Scientist: A loop glutamate of this Eubacteriales N-acetyltransferase meets both an arginine and a tyrosine of our antibody Fv.

The target is: MIREFHKDELDAVMQLWMNAITKAHPFIPREHWLNQYRIVRNEHLSMAKTFVYGEHGRLKGFVSILEGSFIAALFVDADNWNHGIGTKLIEWCQKKYPHLEVNVYKKSENTVHFYTKHGFVVERELTNSDTCEQELFMTWKKD

The starting Fv is: VH: QVQLVQSGAEVKKPGASVKVSCKASGYFFTSPAIHWVRQAPGQGLEWMGYINIKNGDTKYNEKFKGKATMTSDTSASTAYMELSSLRSDDTAVYYCARGLTYYSPFRYWGQGTTVTVSS VL: DIVMTQSPSTLSASVGDRVTITCKASQSIKKQLAWYQQKPGKAPKLLISDASILRSGVPSRFSGSGSGTEFTLTISSLQPDDFATYFCQQFKSSPRTFGQGTKLEIK

This is the structural model for those sequences.
């Protein structure tokens, strides 16, 4: 079921984040994500509204929303792919928020297709100044 | 909460320099850039440039090259802007600003620092 | 540089009025336009990003539209708190540039 994140789940969320983000971005050196780990752990999860998909204390996915519209993270444990957890998370957000925004690396083609399937449109393409990789800014608006 | 807190107002004579600070709290990894925006009295807003506070990289509006020097102290989460060889037409409010992401408009603004240059 | 031209420069209106402010870009900026509100002695406040995305905490009476070179900010029913100066900004190209501002005054 989807519910709000509890702070005692922080280690589990961080493990899922690190595993999923590195697998989704093989074109970015793992060192980049290790350098971001402390910031994500200490600040982004506390500043974001984070919701988890869990069953019997096992965390299988999560989504983090900044400023009531920006998807800072949406990740599903790799062992639970193809069980619709990502769809449940994004649809749950689409019920709660009047519009949503996300940046997705262009090379993460499965992720781009996921958001497109759920009604997100590409607004523009940008270069990430830290990674030098192309990103797509995508949006969704209710109605 | 994300905040940008700037140093206080300055009164300077022509030819002097001034260094304005902007301390960021409530850090967020999607936007390492601190931008500087000028507003002269009764005038509109002018983008001056940015500094990436993680690595020190800068980009300047050509209009302000040689006038402004942007630096940062990453450990203090603070950006600085030094204005050199001050003239009376440098009198303005100077804002620091940042977006939610590197490519976003300015969601977060400092309170502004008034710099007055008069003899 | 992309020049942003706002009209009108000053607008007098009464509480309850529908008001529209326009912004023209000297070349296409697609939808990379933001609207800000500024009150005297205060920093600008972001109202709308990407031409039409209303930011969190901004009243629903504010709306934005347009793409390419022509954009509008609309306040559907003016409230006392809305008397301020409004700026558009393009963020497609460096340097980022602002319109000259539209002062919205009480009639």
């Amino acid at each position: 079921m989807i519910r709000e994140f509890h702070k005692d789940e922080l280690d589990a969320v961080m493990q899922l984040w690190m595993n999923a983000i590195t697998k989704a971005h093989p074109f970015i050196p793992r060192e980049h994500w290790l350098n971001q780990y402390r910031i994500v752990r200490n600040e982004h999860l506390s500043m974001a509204k984070t919701f988890v998909y869990g069953e019997h204390g096992r965390l299988k996915g999560f989504v983090s929303i900044l400023e009531g519209s920006f998807i800072a993270a949406l990740f599903v444990d790799a062992d639970n792919w193809n069980h619709g957890i990502g769809t449940k998370l994004i649809e749950w957000c689409q019920k709660k928020y009047p519009h949503l925004e996300v940046n997705v690396y262009k090379k993460s083609e499965n992720t781009v297709h996921f958001y497109t399937k759920h009604g997100f449109v590409v607004e523009r393409e940008l270069t990430n100044s830290d990674t030098c990789e192309q990103e797509l800014f995508m949006t969704w608006k209710k109605d | 909460q994300v905040q940008l807190v700037q140093s206080g107002a300055e009164v300077k004579k022509p030819g002097a320099s001034v260094k304005v600070s902007c301390k960021a709290s409530g850090y967020f990894f999607t936007s390492p850039a601190i931008h500087w925006v000028r507003q002269a009295p009764g005038q509109g807003l002018e983008w001056m440039g940015y500094i990436n506070i993680k690595n020190g990289d800068t980009k300047y509006n050509e209009k302000f090259k040689g006038k402004a020097t942007m630096t940062s102290d990453t450990s203090a989460s603070t950006a600085y802007m030094e204005l050199s060889s001050l003239r009376s037409d440098d009198t303005a409010v100077y804002y620091c600003a940042r977006g939610l992401t590197y490519y976003s408009p300015f969601r977060y603004w400092g309170q502004g620092t008034t710099v007055t240059v008069s003899s | 540089d992309i020049v942003m031209t706002q009209s009108p420069s000053t607008l007098s209106a009464s509480v309850g009025d529908r008001v529209t402010i326009t912004c023209k870009a000297s070349q296409s900026i697609k939808k990379q336009l933001a609207w800000y509100q500024q009150k005297p002695g205060k920093a600008p406040k972001l109202l709308i990003s990407d031409a039409s995305i209303l930011r969190s905490g901004v009243p629903s009476r504010f709306s934005g539209s347009g793409s390419g070179t022509e954009f509008t900010l609309t306040i559907s029913s003016l409230q006392p708190d809305d008397f301020a100066t409004y700026f558009c900004q393009q963020f497609k190209s460096s340097p980022r540039t602002f319109g000259q501002g539209t002062k919205l005054e009480i009639k």

Colleague: All structures and binding effects here are predicted, not measured. HC and LC mark the binder's heavy and light chains, each numbered sequentially; unprefixed residues are the target's.

Scientist: HC Tyr108 hydrogen-bonds to that glutamate, Glu67, LC Ile53 rests against His99, and LC Ser56 grazes Glu67. Is HC Y108V + LC I53L + LC S56M likely to reinforce the interaction?

Colleague: No, it likely stays as is, so we keep the start. HC Val108 releases Glu67, while LC Leu53 adds Thr139 and LC Met56 covers Glu67 and Gly68, perhaps compensating.

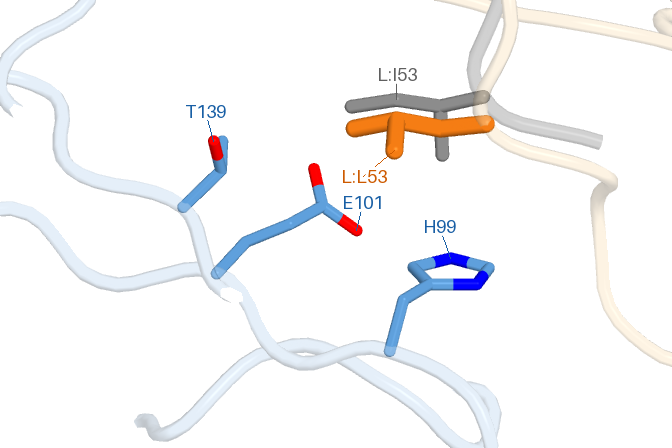
LC I53L near His99, Glu101 and Thr139, with the old side chain gray, the new orange and the target blue. The close-ups each come from a single predicted structure, whose polar contacts are dashed; only those that persist from model to model count as bonds in the text.

Scientist: LC Asp50 pairs with Arg124, LC Ile53 touches His99, and LC Arg55 bonds to Ser69 and Glu101. Does LC D50V + LC I53S + LC R55K compromise recognition?

Colleague: Yes, severely, the prediction says. This mutant cannot be placed reliably, so blaming lost salt bridges is only a guess.

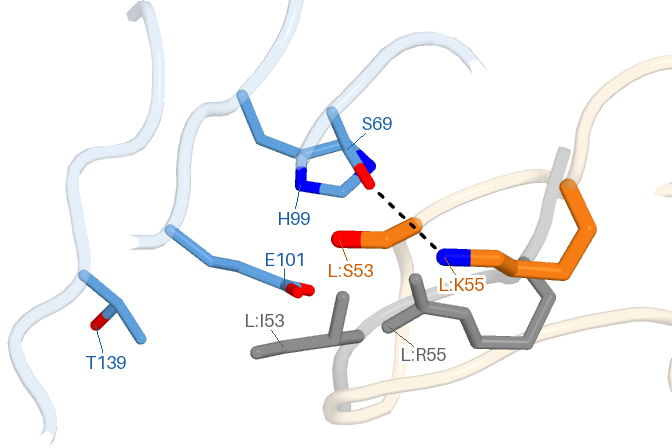
LC R55K + LC I53S near Ser69, His99 and Glu101.

Scientist: HC Phe29 lies against Val40 and His44, and HC Tyr108 holds Glu67. Tell me whether HC F29I + HC Y108N affects binding.

Colleague: It seems to: predicted binding weakens. HC Ile29 keeps both partners, but HC Asn108 hardly reaches Glu67. Losing two rings may cost more than new salt bridges elsewhere repay.

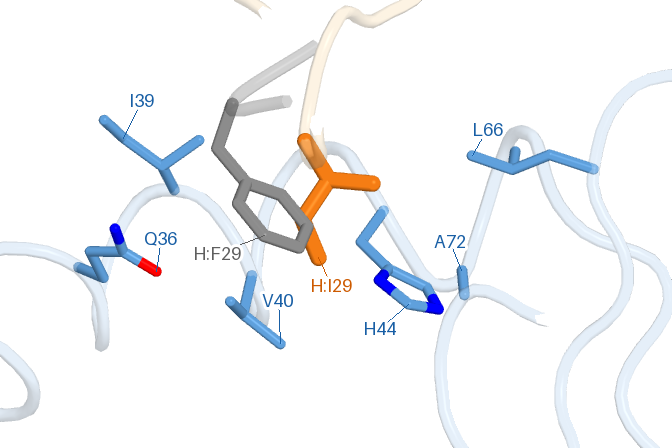
HC F29I near Val40 and His44.

Scientist: HC Tyr102 leans on Ser129, and LC Ser56 skims Glu67. Assume HC Y102E + LC S56K. Is binding predicted to drop?

Colleague: No, it's predicted to rise, and this becomes the working design. HC Glu102 hydrogen-bonds to Ser129's side chain and backbone, while LC Lys56 brings positive charge against Glu67. Either could help.

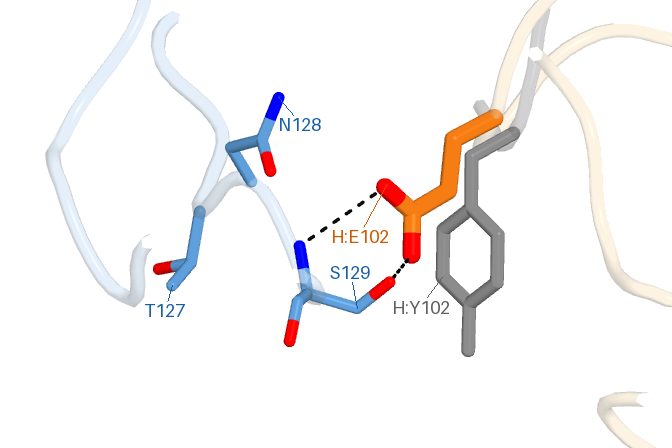
HC Y102E near Asn128 and Ser129.

Scientist: HC Phe28 covers Met47 and Leu66, and HC Arg107 salt-bridges Glu67. Is HC F28H + HC R107Y likely to reinforce the interaction?

Colleague: No, it's likely undermined. HC His28 loses hydrophobic packing, and HC Tyr107 touches Glu67 without balancing its charge. LC Arg55 abandons Ser69 and Glu101 for Glu67, possibly a poor trade.

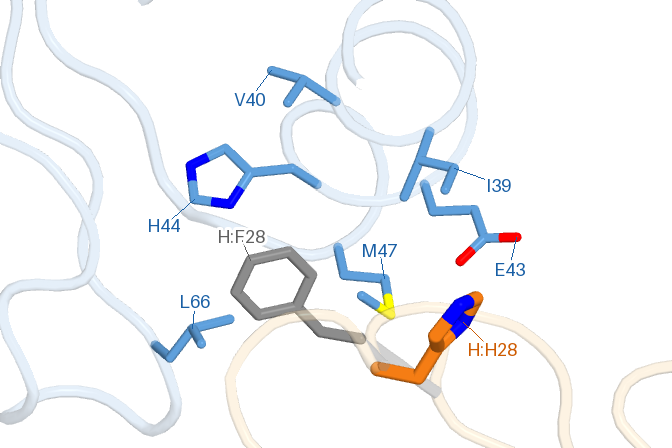
HC F28H near Glu43, Met47 and Leu66.

Scientist: HC Gly26 brushes Met47, which HC Phe28 covers. Does HC G26F + HC F28M compromise recognition?

Colleague: No, modelled recognition is about unchanged, and neither swap stays. Both new residues contact Met47, and backbone bonds to Glu43 appear, perhaps offsetting the lost Leu66 contact.

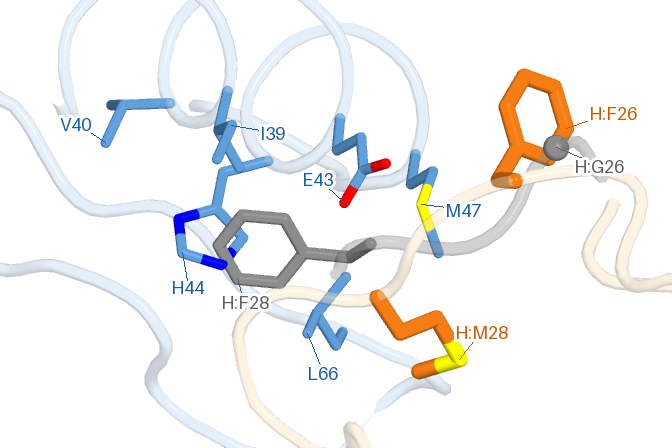
HC G26F + HC F28M near Glu43, Met47 and Leu66.

Scientist: HC Glu102 bonds to Ser129, HC Tyr103 engages Arg124, Leu126 and Thr127, and LC Lys56 meets Glu67. Tell me whether HC E102D + HC Y103P + LC K56D affects binding.

Colleague: Apparently so: computed binding weakens. The shorter HC Asp102 misses Ser129, HC Pro103 keeps only the backbone bond to Arg124, and LC Asp56 puts like charge beside Glu67. Each could hurt.

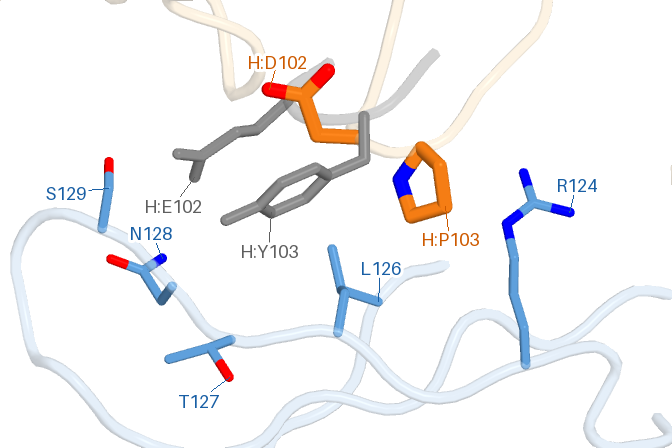
HC E102D + HC Y103P near Arg124, Leu126 and Ser129.

Scientist: HC Leu100 nestles among Leu66, Glu67 and Phe70, while HC Glu102 holds Ser129. With HC L100F + HC E102Y, is binding predicted to drop?

Colleague: Yes, it's predicted to drop, although HC Tyr102 bonds to Ser129 and Asp130. HC Phe100 retains only Glu67, suggesting the ring fits poorly.

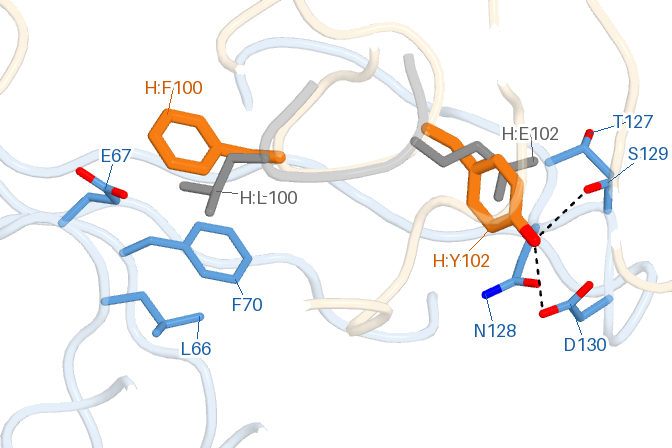
HC L100F + HC E102Y near Glu67, Phe70 and Ser129.

Scientist: HC Tyr27 skims Glu43 and Met47, HC Lys54 pairs with Asp130, and HC Glu102 with Ser129. Is HC Y27F + HC K54H + HC E102Q likely to reinforce the interaction?

Colleague: No, it likely stays level, so the working design stands. HC Gln102 preserves the Ser129 bonds without charge. The salt bridge goes, perhaps offset by HC Asn52 bonding to Asp130 and HC Phe27's backbone to Glu43.

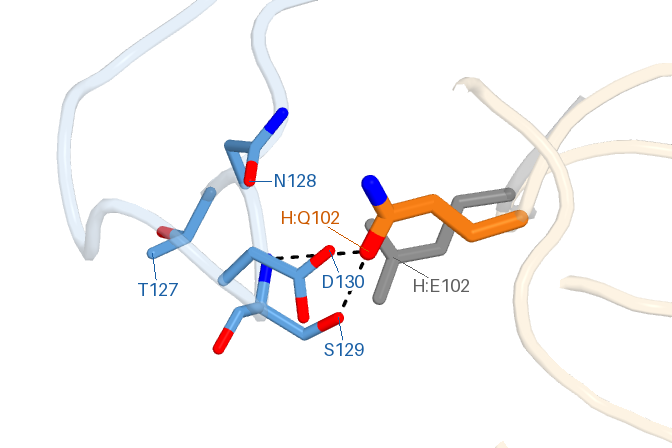
HC E102Q near Asn128 and Ser129.

Scientist: HC Tyr27 grazes Glu43 and Met47, HC Pro32 grazes Ser129, and HC Arg107 pairs with Glu67. Does HC Y27T + HC P32N + HC R107H compromise recognition?

Colleague: Yes, predicted recognition suffers. HC Asn32 bonds to Asp130, but HC His107 lets go of Glu67. LC Arg55 again leaves its partners to fill in, a plausible cost.

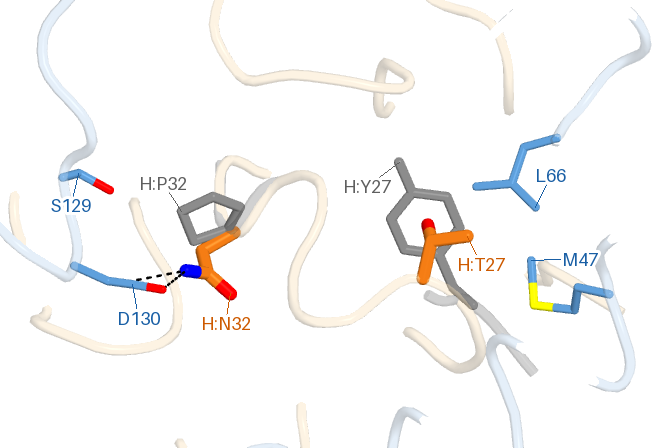
HC Y27T + HC P32N near Met47 and Asp130, with the old binder overlaid on the new pose.

Scientist: HC Asn52 just reaches Ser129, and LC Ile53 lies against His99 and Glu101. Tell me whether HC N52R + LC I53L affects binding.

Colleague: It seems to: predicted binding improves, and both swaps join the working design. Their partners are unchanged. LC Ser52 gains a backbone bond to Lys141 while HC Glu102 loses Ser129, so the contacts don't clearly explain it.

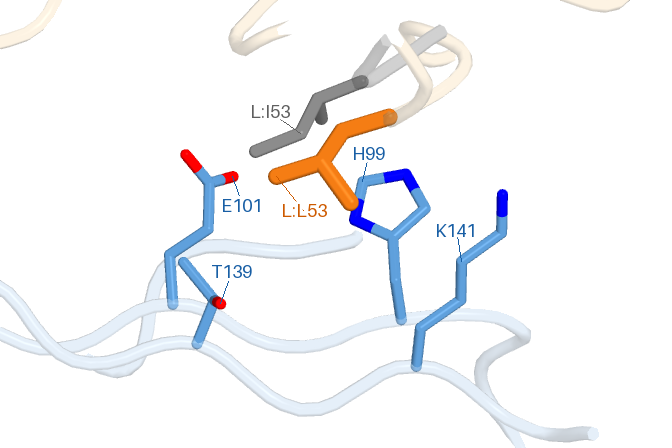
LC I53L near His99, Glu101 and Lys141.

Scientist: HC Thr30 brushes Asp130; HC Pro32 and LC Ser94 have no stable partner. Assume HC T30S + HC P32I + LC S94F. Is binding predicted to drop?

Colleague: No, it's predicted to stay level, probably because none of the new residues engages the target. The mutant is set aside.

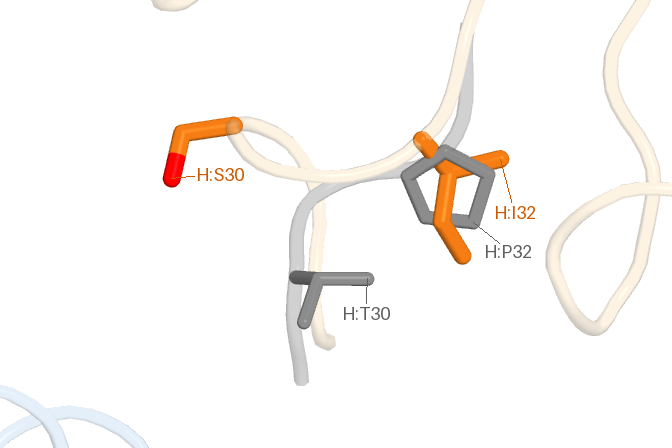
HC T30S + HC P32I, with the old binder overlaid on the new pose.

Scientist: Neither HC Ser31 nor LC Ser94 makes lasting contact. Is HC S31N + LC S94F likely to reinforce the interaction?

Colleague: No, it's likely left as is, and so is the working design. HC Asn31's backbone bonds to Asp130 while LC Ser52 loses a bond to Lys141, perhaps an even exchange.

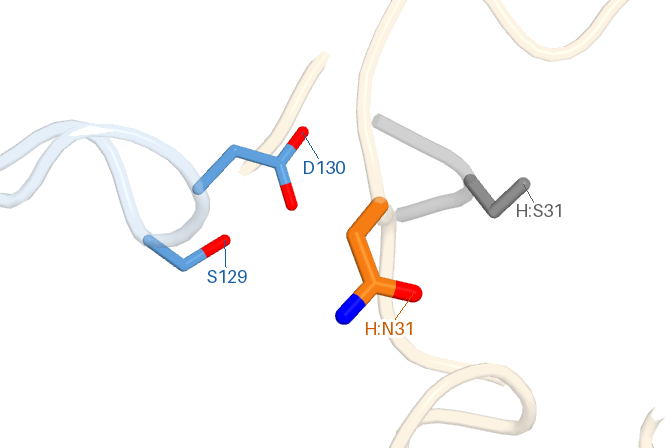
HC S31N near Ser129 and Asp130.

Scientist: HC Arg107 pairs with Glu67, and LC Leu53 covers His99 and Glu101. Does HC R107Y + LC L53N compromise recognition?

Colleague: Yes, modelled recognition falls sharply, despite LC Asn53 bonding to Glu101 and Lys141. HC Tyr107 cannot form a salt bridge, and LC Arg55 switches to Glu67 again. That recurrence suggests HC Arg107 frees it for Glu101.

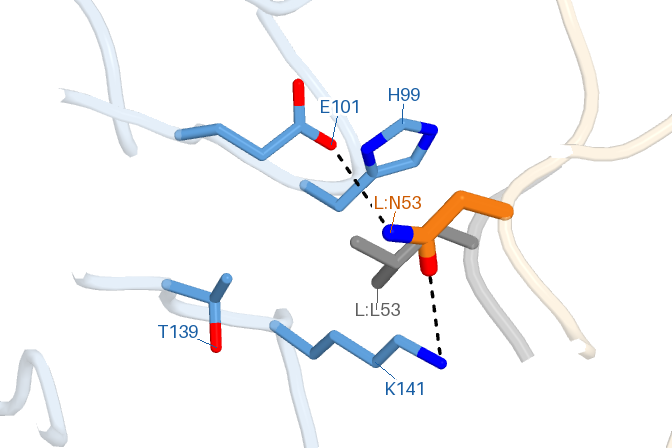
LC L53N near His99, Glu101 and Lys141.

Scientist: LC Ser52 hydrogen-bonds to Lys141; HC Ser31 and LC Arg96 lack stable contacts. Tell me whether HC S31N + LC S52D + LC R96W affects binding.

Colleague: It seems to: computed binding improves, and all three enter the working design. LC Asp52 salt-bridges Lys141, and HC Arg52 and HC Glu102 bond to Ser129. The charge pair plausibly helps, though the other swaps, still without contacts, may act indirectly.

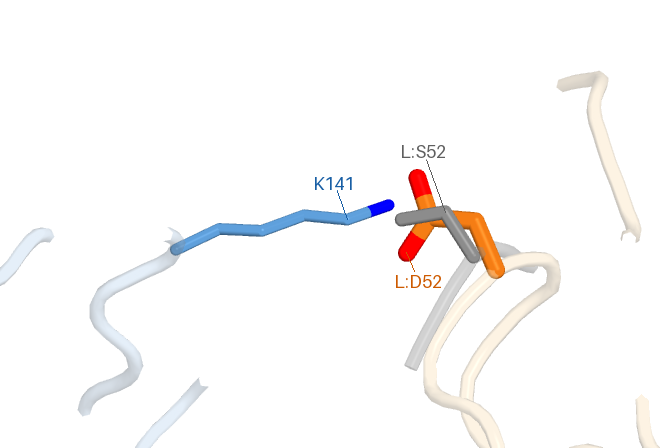
LC S52D near Lys141.

Scientist: HC Tyr103 rests on Leu126. LC Asp50 pairs with Arg124 and touches Phe137, but sits near like-charged Glu101. With HC Y103R + LC D50Y, is binding predicted to drop?

Colleague: Yes, a steep drop is predicted. LC Tyr50 keeps only Phe137, and HC Arg103 trades Leu126 for a backbone bond to Arg124. Removing an acid and adding a base near Arg124 probably outweighs any repulsion relieved.

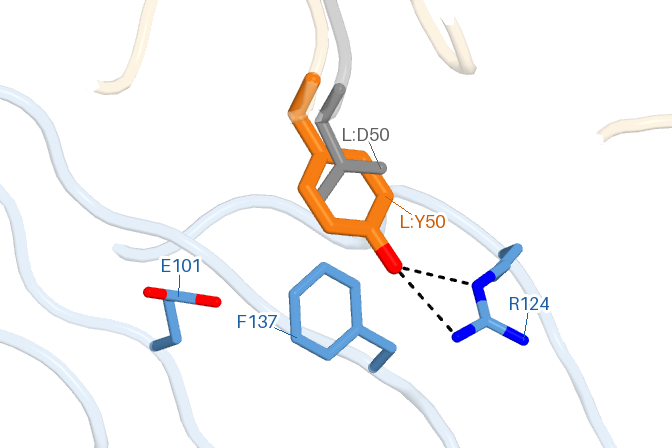
LC D50Y near Glu101, Arg124 and Phe137.

Scientist: HC Phe28 covers Met47 and Leu66, and HC Phe29 covers Val40 and His44. Is HC F28I + HC F29L likely to reinforce the interaction?

Colleague: No, it likely changes little, and neither is kept. HC Ile28 retains Met47, while HC Leu29 meets His44, Leu66, Phe70 and Ala72, apparently redistributing the hydrophobic packing.

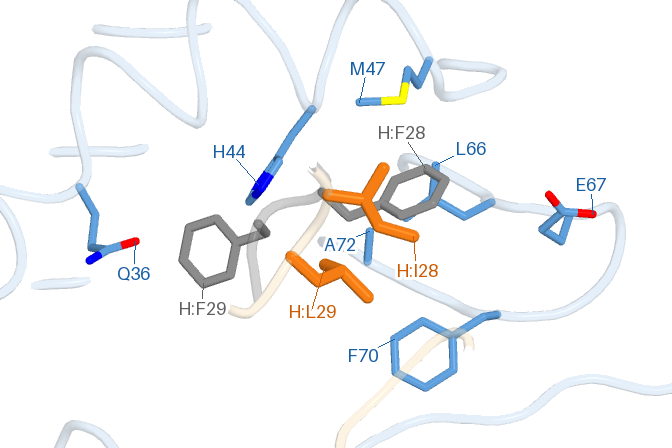
HC F28I + HC F29L near His44, Met47, Leu66 and Phe70.

Scientist: Which design comes out best?

Colleague: The one carrying HC S31N + HC N52R + HC Y102E + LC S52D + LC I53L + LC S56K + LC R96W. Its interface is confidently modelled, and its predicted binding is far better than the start's.

Its sequence is: VH: QVQLVQSGAEVKKPGASVKVSCKASGYFFTNPAIHWVRQAPGQGLEWMGYIRIKNGDTKYNEKFKGKATMTSDTSASTAYMELSSLRSDDTAVYYCARGLTEYSPFRYWGQGTTVTVSS VL: DIVMTQSPSTLSASVGDRVTITCKASQSIKKQLAWYQQKPGKAPKLLISDADLLRKGVPSRFSGSGSGTEFTLTISSLQPDDFATYFCQQFKSSPWTFGQGTKLEIK

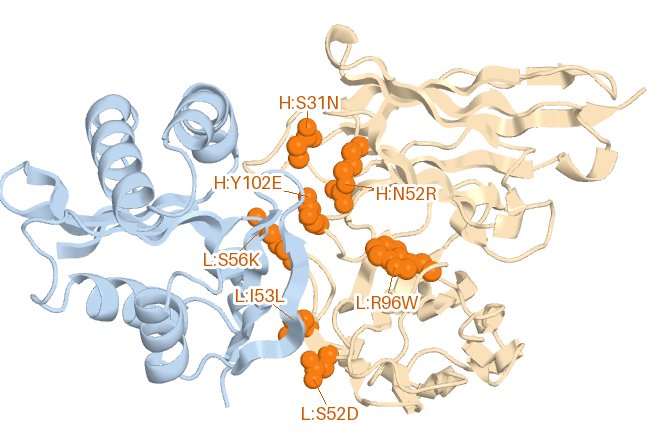
The final complex, with the target pale blue, the binder pale orange and changed side chains as orange spheres.

Scientist: What does this target want from a binder?

Colleague: The predictions favor matched charges: HC Arg107 with Glu67, LC Arg55 with Glu101, LC Asp50 with Arg124, and LC Asp52 with Lys141. They also favor hydrophobic side chains at HC 28 and 29 against Met47 and His44, HC Leu100 on Phe70, HC Tyr103 on Leu126, and LC Leu53 on His99. At HC 102, glutamate or glutamine has the reach to bond to Ser129.

Since the swaps come in groups, individual roles remain inferences. Still, the predictions argue against replacing HC Arg107 or LC Asp50, enlarging HC Leu100, or giving up salt bridges and packing together for extra hydrogen bonds.